# Side-chain changes in a nanobody against a bacterial YqcC-like protein

The starting design was a nanobody (VHH) modelled against a bacterial YqcC-like domain-containing protein, whose sequence here may represent a single domain.

Target: MADQHLAIAHTLRAITAEMQRQKMWQDKPPTAEQLGSKLPFCVDTLTFVQWLQWIMFPRLFVIIETASTLPNNSNMANMAEQALKSETADTEKLLALVVQLDKDINGH

Starting nanobody: EVKLVESGGGLVQPGGSLRLSCAASGSNVKFFFMGWYRQTPGKQRDLVADIVGSSVIDYGDSVKGRFTISRDNTKNTVYLQMNSLKPEDTAVYYCYGITDTSLIYWGQGTQVTVSS

The two are predicted to dock like this:
């Protein structure tokens, strides 16, 4: 539990730094309507990098703070690979970090 | 408006100590990450230390054992105790925080200079 949460926190920090370096980290949240999407990854209202910042990070924060059980079926890497191809920035490092985050969440 | 304000930087001799403070001014905002990065000219910012939630702490490799981060969640304040300072610790030290709604804030930076 504690080692897994430390690994997740470390990977989240690395993702934050890379998104800032690539100017993908936003200063203002999406609208409440966008954040309330019921579709997986909010594919109808958010880009993948918006979903990471505004949906996934806060969910992981709550899990870590409350020491809750992590989901064991995280599969962000497939979505990231497809979604990040449409970004104009060099996304290979970010993709690698999302793959690492999947591994951290799944316990591997 | 939320601002992060650093204090405690300055000039110190090798082997000395400094204590940095960073306080969030403004509304009652909850931070997920709070911590410190440092930057020397021409380089990217490097992690010094941070706290995730109330108890998950990480340190950069070069400062482990010498620096200690602590946090007062009731005041949205983070502290960095820096002991056994070396010339290579000379940098601008930036406080940062990421809120529970994924907004990131950086302080203006405080200079730490370790020189005889």
């Amino acid at each position: 539990m504690a080692d897994q949460h430390l690994a997740i926190a470390h990977t989240l920090r690395a993702i934050t730094a890379e998104m800032q370096r690539q100017k993908m980290w936003q200063d203002k949240p999406p609208t409440a309507e966008q954040l309330g999407s019921k579709l997986p990854f909010c594919v109808d209202t958010l880009t993948f990098v918006q979903w990471l910042q505004w949906i996934m990070f806060p969910r992981l924060f709550v899990i870590i703070e409350t020491a809750s059980t992590l989901p064991n079926n995280s599969n962000m890497a497939n979505m990231a690979e497809q979604a990040l191809k449409s970004e104009t920035a060099d996304t290979e490092k970010l993709l690698a970090l999302v793959v690492q985050l999947d591994k951290d969440i799944n316990g591997h | 408006e939320v601002k992060l304000v650093e204090s405690g930087g300055g000039l110190v001799q090798p082997g000395g100590s400094l204590r940095l403070s960073c306080a969030a001014s403004g509304s009652n905002v909850k931070f997920f990450f709070m911590g410190w990065y440092r930057q020397t000219p021409g380089k990217q910012r490097d992690l010094v230390a941070d706290i995730v939630g109330s108890s998950v702490i990480d340190y950069g490799d070069s400062v482990k054992g010498r620096f200690t981060i602590s946090r007062d969640n009731t005041k949205n304040t983070v502290y960095l105790q820096m002991n056994s300072l070396k010339p290579e610790d000379t940098a601008v030290y930036y406080c940062y925080g990421i809120t529970d709604t994924s907004l990131i804030y950086w302080g203006q930076g405080t200079q730490v200079t370790v020189s005889s």

All structures and all changes in binding described here come from prediction, not from experiment. Numbering runs sequentially along each chain and follows no antibody scheme.

The nanobody lay across a mostly helical surface. In CDR1, F32 and F33 covered target L12, R13, F61 and I64 between them, while K30 rested on target F61 and formed a salt bridge with E65. In CDR2, D50 and D58 both paired with target R13, D58 hydrogen-bonded to target H10, and V52 and V56 met target L6, A9 and I64. Framework L47 also touched target R13. CDR3 reached target T16, Q20, W25, D27, W54 and F61, and its S102 made backbone hydrogen bonds with target Q53.

A script chose the changes, and every changed position belongs to the binder. Each variant was built from and compared with the parent, the best design at that point.

## D to A at position 50, Y to V at position 96, S to K at position 102

Together these changes gave a predicted loss and were not kept. Binder D50 had formed a salt bridge with target R13, Y96 had grazed the same arginine, and S102 had sat against target Q53 and W54. The variant could not be placed reliably. Removing the acid or crowding the serine's site with lysine could each have contributed.

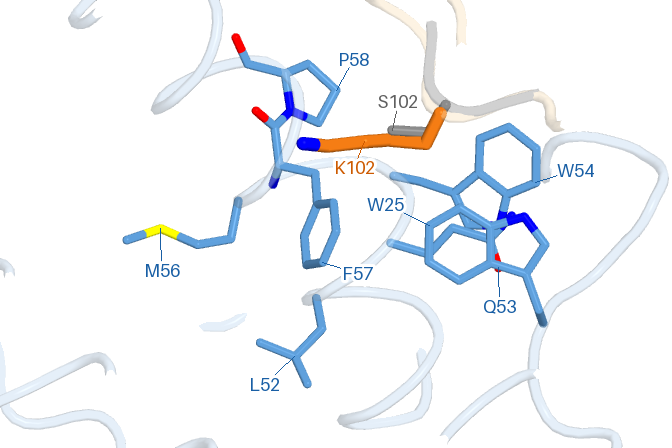
S to K at position 102, laid onto the parent's pose near target W25, Q53 and W54, with the old side chain gray, the new one orange and the target blue. These views use one predicted model apiece and draw its polar contacts as dashes; the text counts only contacts that most of the models share.

## I to Q at position 98

Predicted binding was much stronger with glutamine, and this variant became the parent. In CDR3, isoleucine had rested on target T16, whereas glutamine lay against target W25. CDR1 adjusted as well: F33 gained target A9 and F61, and F32 gained target E65 while leaving L12. Binder K30 lost its touch on target F61, and L47 left target R13. The longer side chain, unbranched near the backbone, may have let the loops settle better, though the contacts alone do not explain so large a gain.

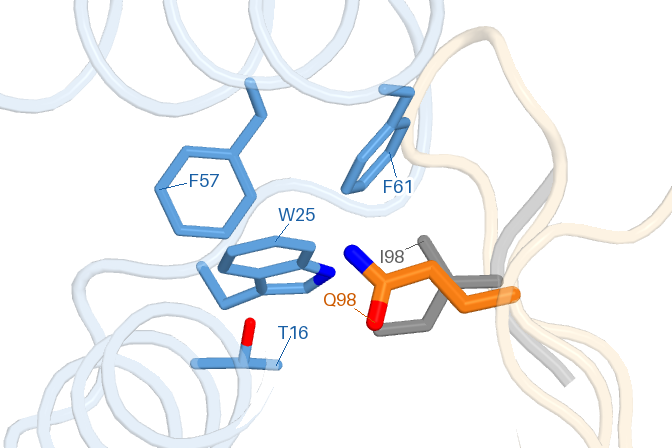
I to Q at position 98, with target T16, W25, F57 and F61.

## S to Y at position 102

The calculation strongly disfavored tyrosine, and serine stayed. Binder S102 had nestled against target W25 and Q53, making backbone hydrogen bonds with the latter. No dependable pose emerged for the variant. Where a backbone approaches the target this closely, there is probably too little room for an aromatic ring.

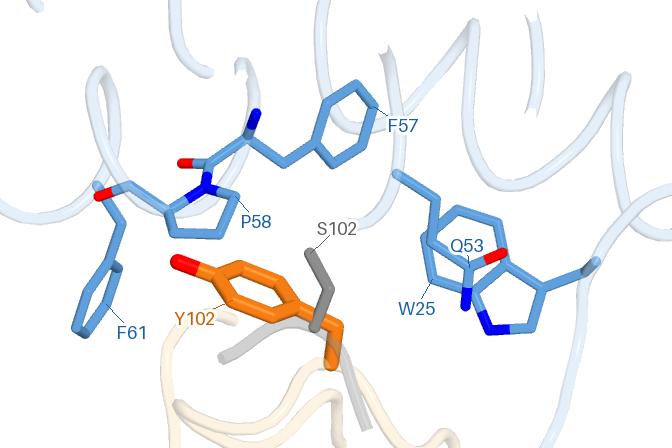
S to Y at position 102, with target W25, Q53, F57, P58 and F61.

## K to A at position 30, Q to L at position 98, T to S at position 99

This variant was much less likely to bind, by the model, and was dropped. It removed the lysine that paired with target E65, replaced the glutamine beside target W25, and trimmed a threonine that only brushed target F61. Its placement was uncertain, and the loss cannot be assigned to any one change.

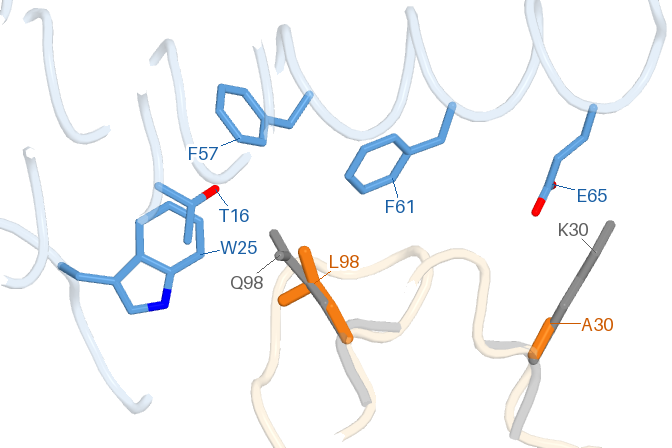
Q to L at position 98 and K to A at position 30, laid onto the parent's pose near target W25, F61 and E65.

## Q to I at position 98, S to R at position 102, I to L at position 104

A large predicted loss followed, leaving the parent in place. All three CDR3 residues had touched target W25, and the model found no convincing arrangement without them. Returning to isoleucine undid the earlier beneficial change, and arginine may have crowded the approach to target Q53. The leucine's effect could not be separated from these.

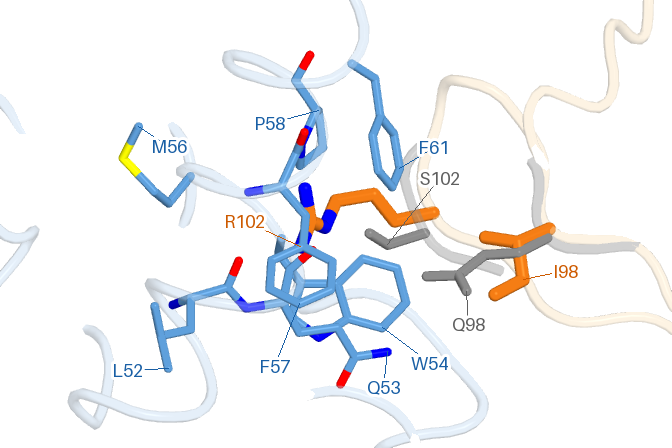
S to R at position 102 and Q to I at position 98, laid onto the parent's pose near target Q53, W54, F57 and F61.

## F to K at position 32

Lysine made predicted binding far weaker and was discarded. The CDR1 phenylalanine had covered target F61, I64 and E65, and the variant had no well-defined pose. Although lysine could in principle pair with the glutamate, this largely hydrophobic patch seems to need a broad nonpolar face.

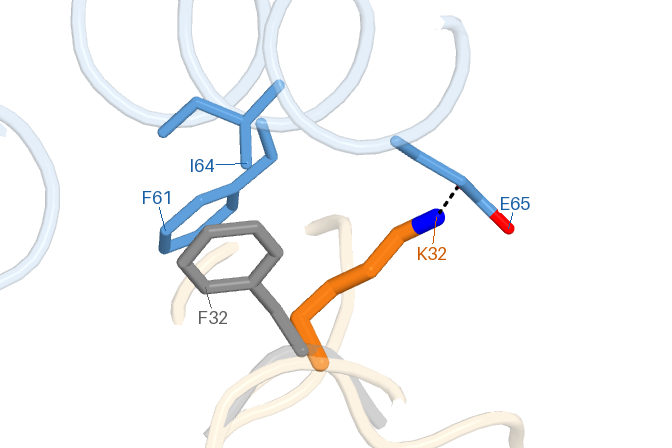
F to K at position 32, with target F61, I64 and E65.

## K to S at position 30, I to T at position 57, D to A at position 100

The combination was heavily disfavored by the calculation and was not carried forward. Binder S30 lost the salt bridge with target E65, and T57 only skimmed target H10, where isoleucine had sat firmly. Binder A100 remained as marginal to target P58 and F61 as the aspartate had been. The shorter side chains may have loosened the interface, despite a new contact between binder D58 and target R13.

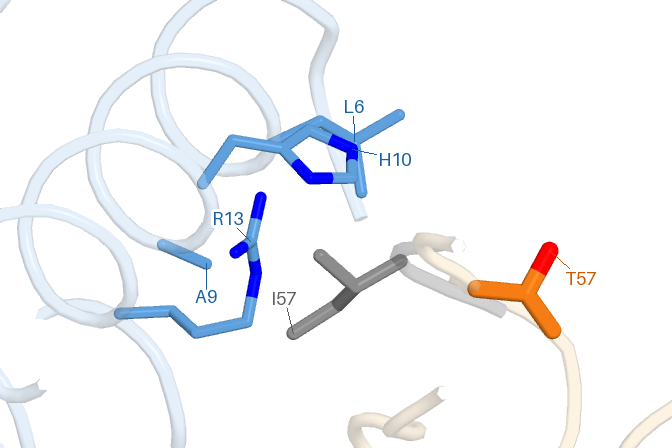
I to T at position 57, with target L6, A9, H10 and R13.

## V to S at position 56

Predicted binding was essentially unchanged, so the parent was retained. The CDR2 valine had only grazed target L6, and serine made no lasting contact, suggesting that valine contributed little. Around target R13, binder Y37 and Y96 gained hydrogen bonds while D58 lost its salt bridge.

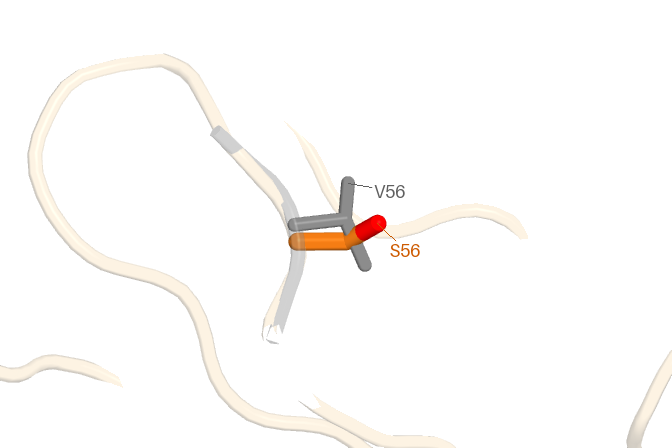
V to S at position 56, with no target residue near enough to be drawn.

## D to W at position 100

Tryptophan brought a predicted gain, and the variant became the parent. Aspartate had hovered at the edge of target P58 and F61, while the indole spread across target F61, V62 and E65. Covering this helical surface, and removing an acid near the glutamate, plausibly explain the gain.

Elsewhere, binder Y37 and I57 gained contacts with target R13, and D58 with target H10. Binder K30 and F32 let go of target E65, and D58 lost its salt bridge with target R13, so neither of those charge pairs was indispensable.

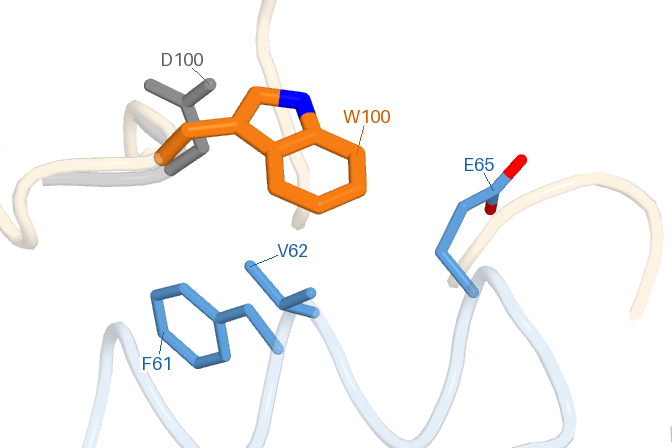
D to W at position 100, with target F61, V62 and E65.

## V to I at position 52, V to S at position 56, I to L at position 104

This variant was more likely to bind, by the model, and all three changes were carried forward. Binder I52 kept the valine's contact with target M1 and added A9. Binder S56 also met target M1, replacing a faint contact with L6, and L104 reached target Q20 as well as W25.

Binder S54 gained hydrogen bonds to target E65, and D58 recovered its salt bridge with target R13. Contacts from binder F33 to target L12, Y37 to target R13 and I57 to target H10 disappeared. A slightly fuller fit in both CDR2 and CDR3 may account for the gain. Serine alone had been neutral in an earlier parent, and the other changes were never isolated.

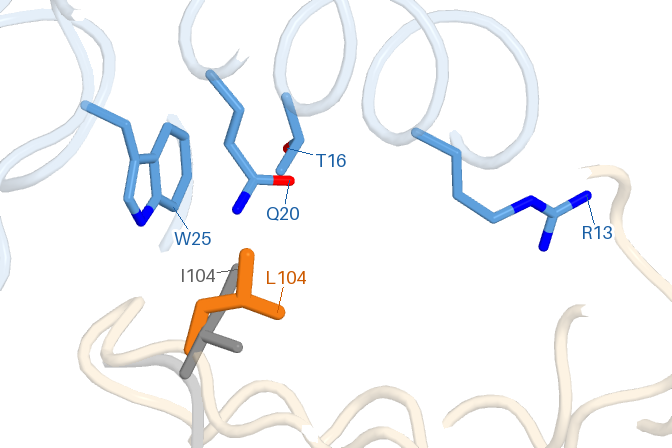
I to L at position 104, with target R13, T16, Q20 and W25.

## S to A at position 54

The calculation had no clear preference between the two, and serine was kept. In CDR2, alanine preserved the backbone hydrogen bond to target E65 but lost the one from the hydroxyl. That side-chain bond therefore appeared to add little.

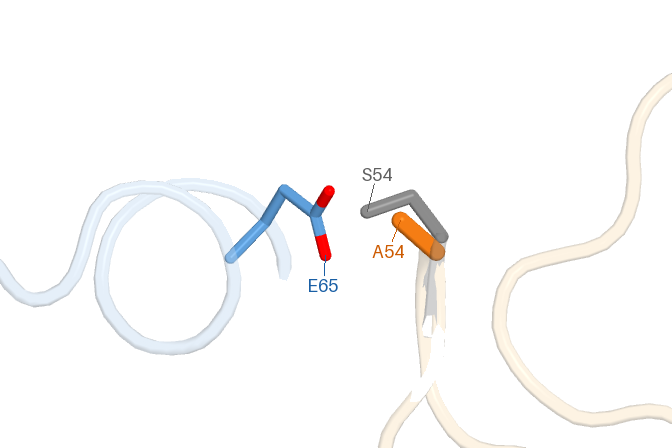
S to A at position 54, with target E65.

## S to T at position 54, T to E at position 101, S to V at position 102

Predicted binding was weaker, and the parent stood. Binder T54 kept the hydrogen bonds to target E65, and E101, like the threonine before it, had only a fleeting contact with target W54. Binder V102 touched target Q53, W54, F57, P58 and F61, but the backbone hydrogen bonds with Q53 were gone, and binder L104 left target W25. The wider hydrophobic contact may have come at the price of displacing CDR3, although valine was not tested alone.

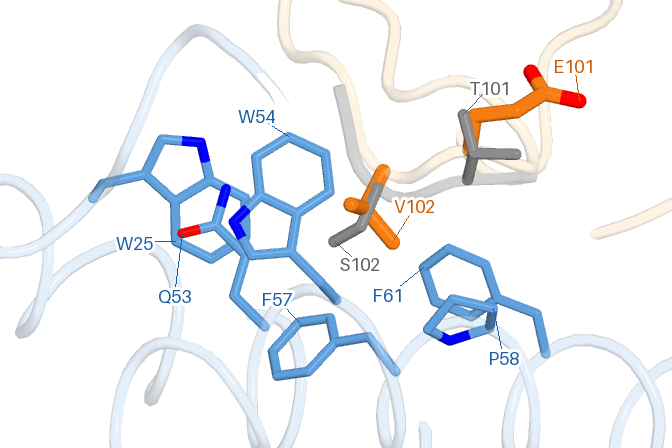
S to V at position 102 and T to E at position 101, with target W25, Q53, W54, F57, P58 and F61.

## G to F at position 53, S to L at position 56, T to V at position 101

These changes produced a steep predicted loss and were rejected. Binder G53 had lain just within reach of target E65, S56 against target M1, and T101 at the fringe of target W54 and P58. The variant could not be positioned with confidence. Added bulk in CDR2 is a plausible cause, as is losing glycine's backbone freedom.

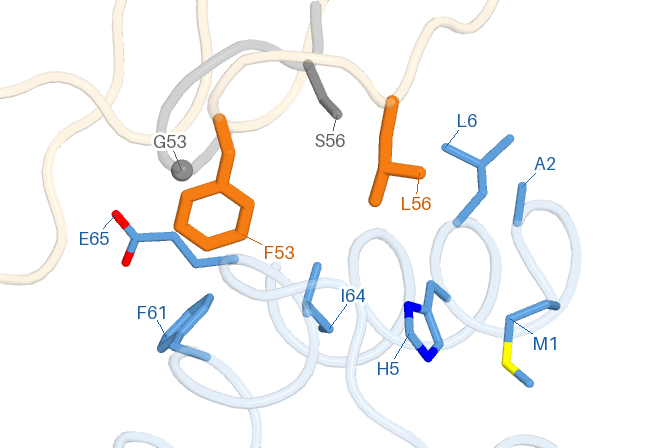
G to F at position 53 and S to L at position 56, with target residues including M1, L6, I64 and E65.

## S to I at position 56

Isoleucine was strongly disfavored by the calculation, so serine remained. It gave up the contact with target M1 for glancing ones with L6 and I64. Far away in CDR3, Q98 lost target F61 and S102 lost a backbone hydrogen bond to target Q53. Valine had been tolerated in an earlier parent, but this larger branched residue may have shifted the whole nanobody.

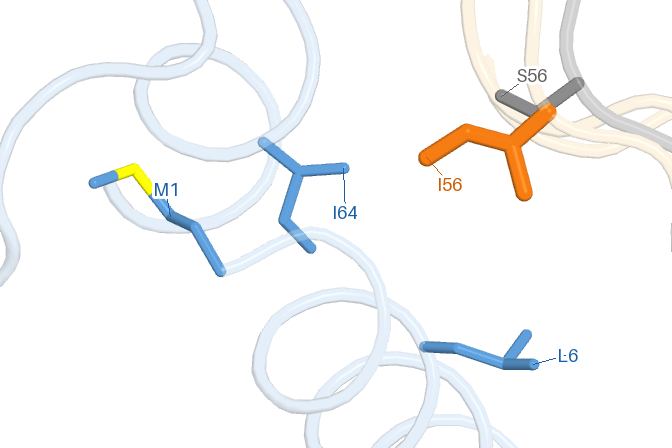
S to I at position 56, with target M1, L6 and I64.

## Q to F at position 98

Phenylalanine left the design far less likely to bind, by the model, and was not adopted. Glutamine had fitted against target W25 and F61, and the variant yielded no trustworthy pose. Aromatic neighbours might seem to invite another ring, but the results with isoleucine and phenylalanine suggest a site better suited to a slim, flexible, polar side chain.

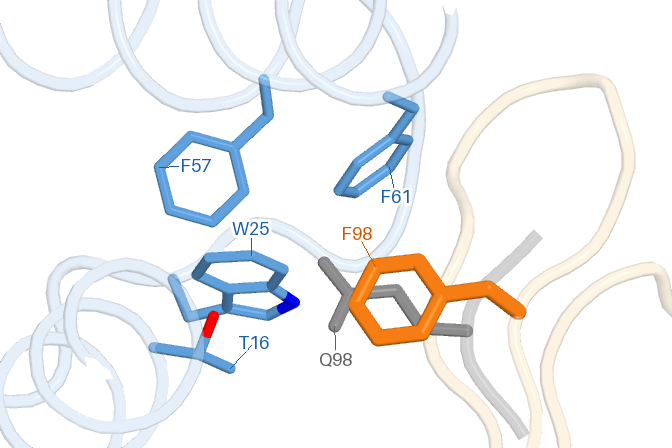
Q to F at position 98, laid onto the parent's pose near target T16, W25, F57 and F61.

## F to V at position 32

The predicted loss with valine was large, and phenylalanine stayed. Valine still touched target F61 but fell short of I64, and binder S54 lost its side-chain hydrogen bond to target E65. Taken with the lysine result, this suggests that the position needs the ring's reach as well as its nonpolar character.

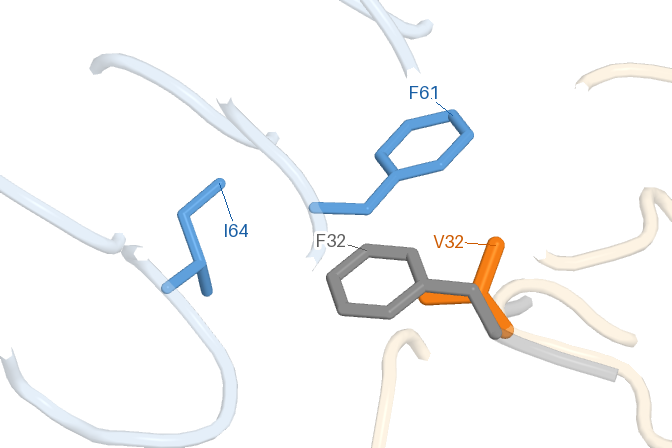
F to V at position 32, with target F61 and I64.

## F to A at position 33, G to S at position 53, L to Q at position 104

Predicted binding fell sharply, and none of these changes was kept. Binder F33 had spanned target A9, R13 and F61, L104 had rested on target Q20 and W25, and G53 had been close to target E65. The model could not settle on a pose. Losing hydrophobic cover in both CDR1 and CDR3 is a likely reason, with each change's share unknown.

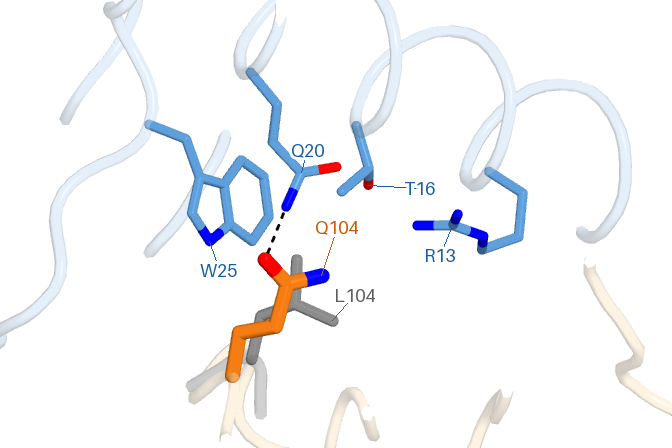
L to Q at position 104, with target R13, T16, Q20 and W25.

## S to M at position 56

Methionine gave a predicted loss and was set aside. It left target M1 and merely brushed I64. The penalty was smaller than with isoleucine, perhaps because a flexible chain can bend away from a tight spot.

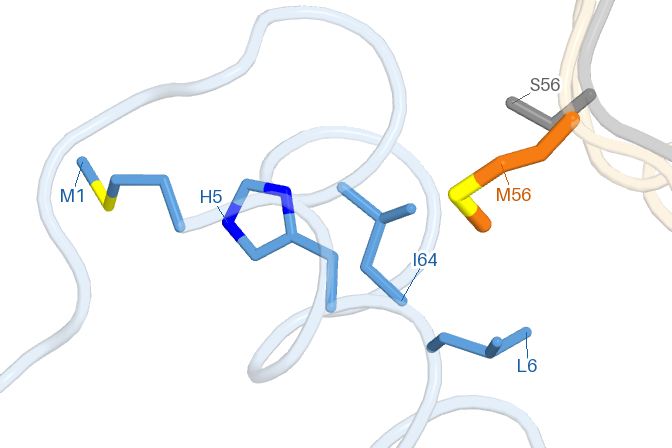
S to M at position 56, with target M1, H5, L6 and I64.

## F to I at position 32, G to P at position 53, Y to V at position 96

The calculation strongly disfavored this variant, and the parent held. It removed the ring covering target F61 and I64, put proline in CDR2 near target E65, and shortened a residue that had just reached target R13. No reliable pose remained. The loss agreed with the other replacements of binder F32, though proline may also have distorted its loop.

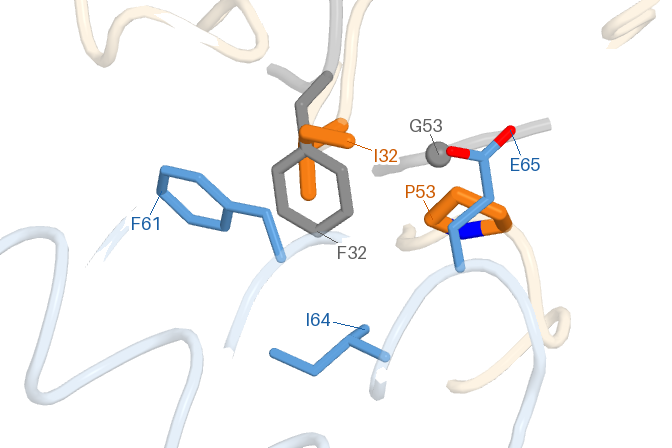
F to I at position 32 and G to P at position 53, with target F61, I64 and E65.

## The final design

The best design carried V to I at position 52, V to S at position 56, I to Q at position 98, D to W at position 100 and I to L at position 104. Its predicted binding was much stronger than at the start, and its interface was modelled with confidence.

Final nanobody: EVKLVESGGGLVQPGGSLRLSCAASGSNVKFFFMGWYRQTPGKQRDLVADIIGSSSIDYGDSVKGRFTISRDNTKNTVYLQMNSLKPEDTAVYYCYGQTWTSLLYWGQGTQVTVSS

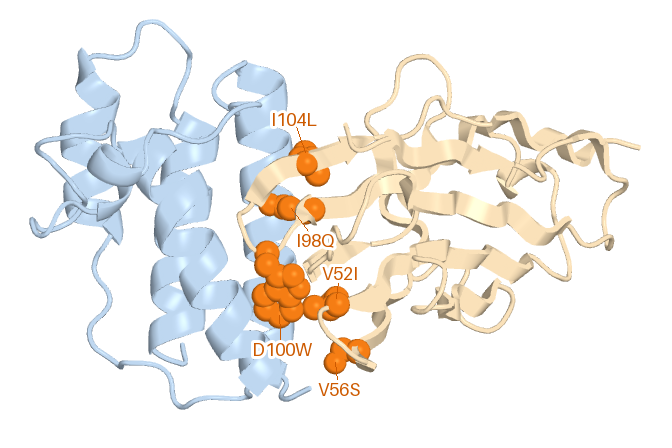
The final complex, with the target pale blue, the binder pale orange and the side chains that differ from the start as orange spheres.

## What the predictions favor against this target

The predictions favor aromatic cover around target F61, supplied by binder F32, F33 and W100, with glutamine at position 98 reaching both target W25 and F61. Single changes support positions 32, 98 and 100 directly, while the case for F33 rests on its contacts and a combined variant.

They also favor a small serine at position 102, where the backbone bonds to target Q53, and at position 56 beside target M1. The final model adds hydrophobic side chains, with binder I52 on target M1 and A9, L103 on target W54, and L104 on target Q20 and W25. Binder D50 and D58 pair with target R13, though neither acid was tested alone. Position 54 bonds to target E65 through its backbone and accepts serine or alanine.

The calculations argue against smaller or charged residues at position 32, isoleucine or phenylalanine at 98, and bulk at 56 or 102. Every variant that replaced binder G53 was also disfavored, always alongside other changes, so keeping that glycine is the cautious choice.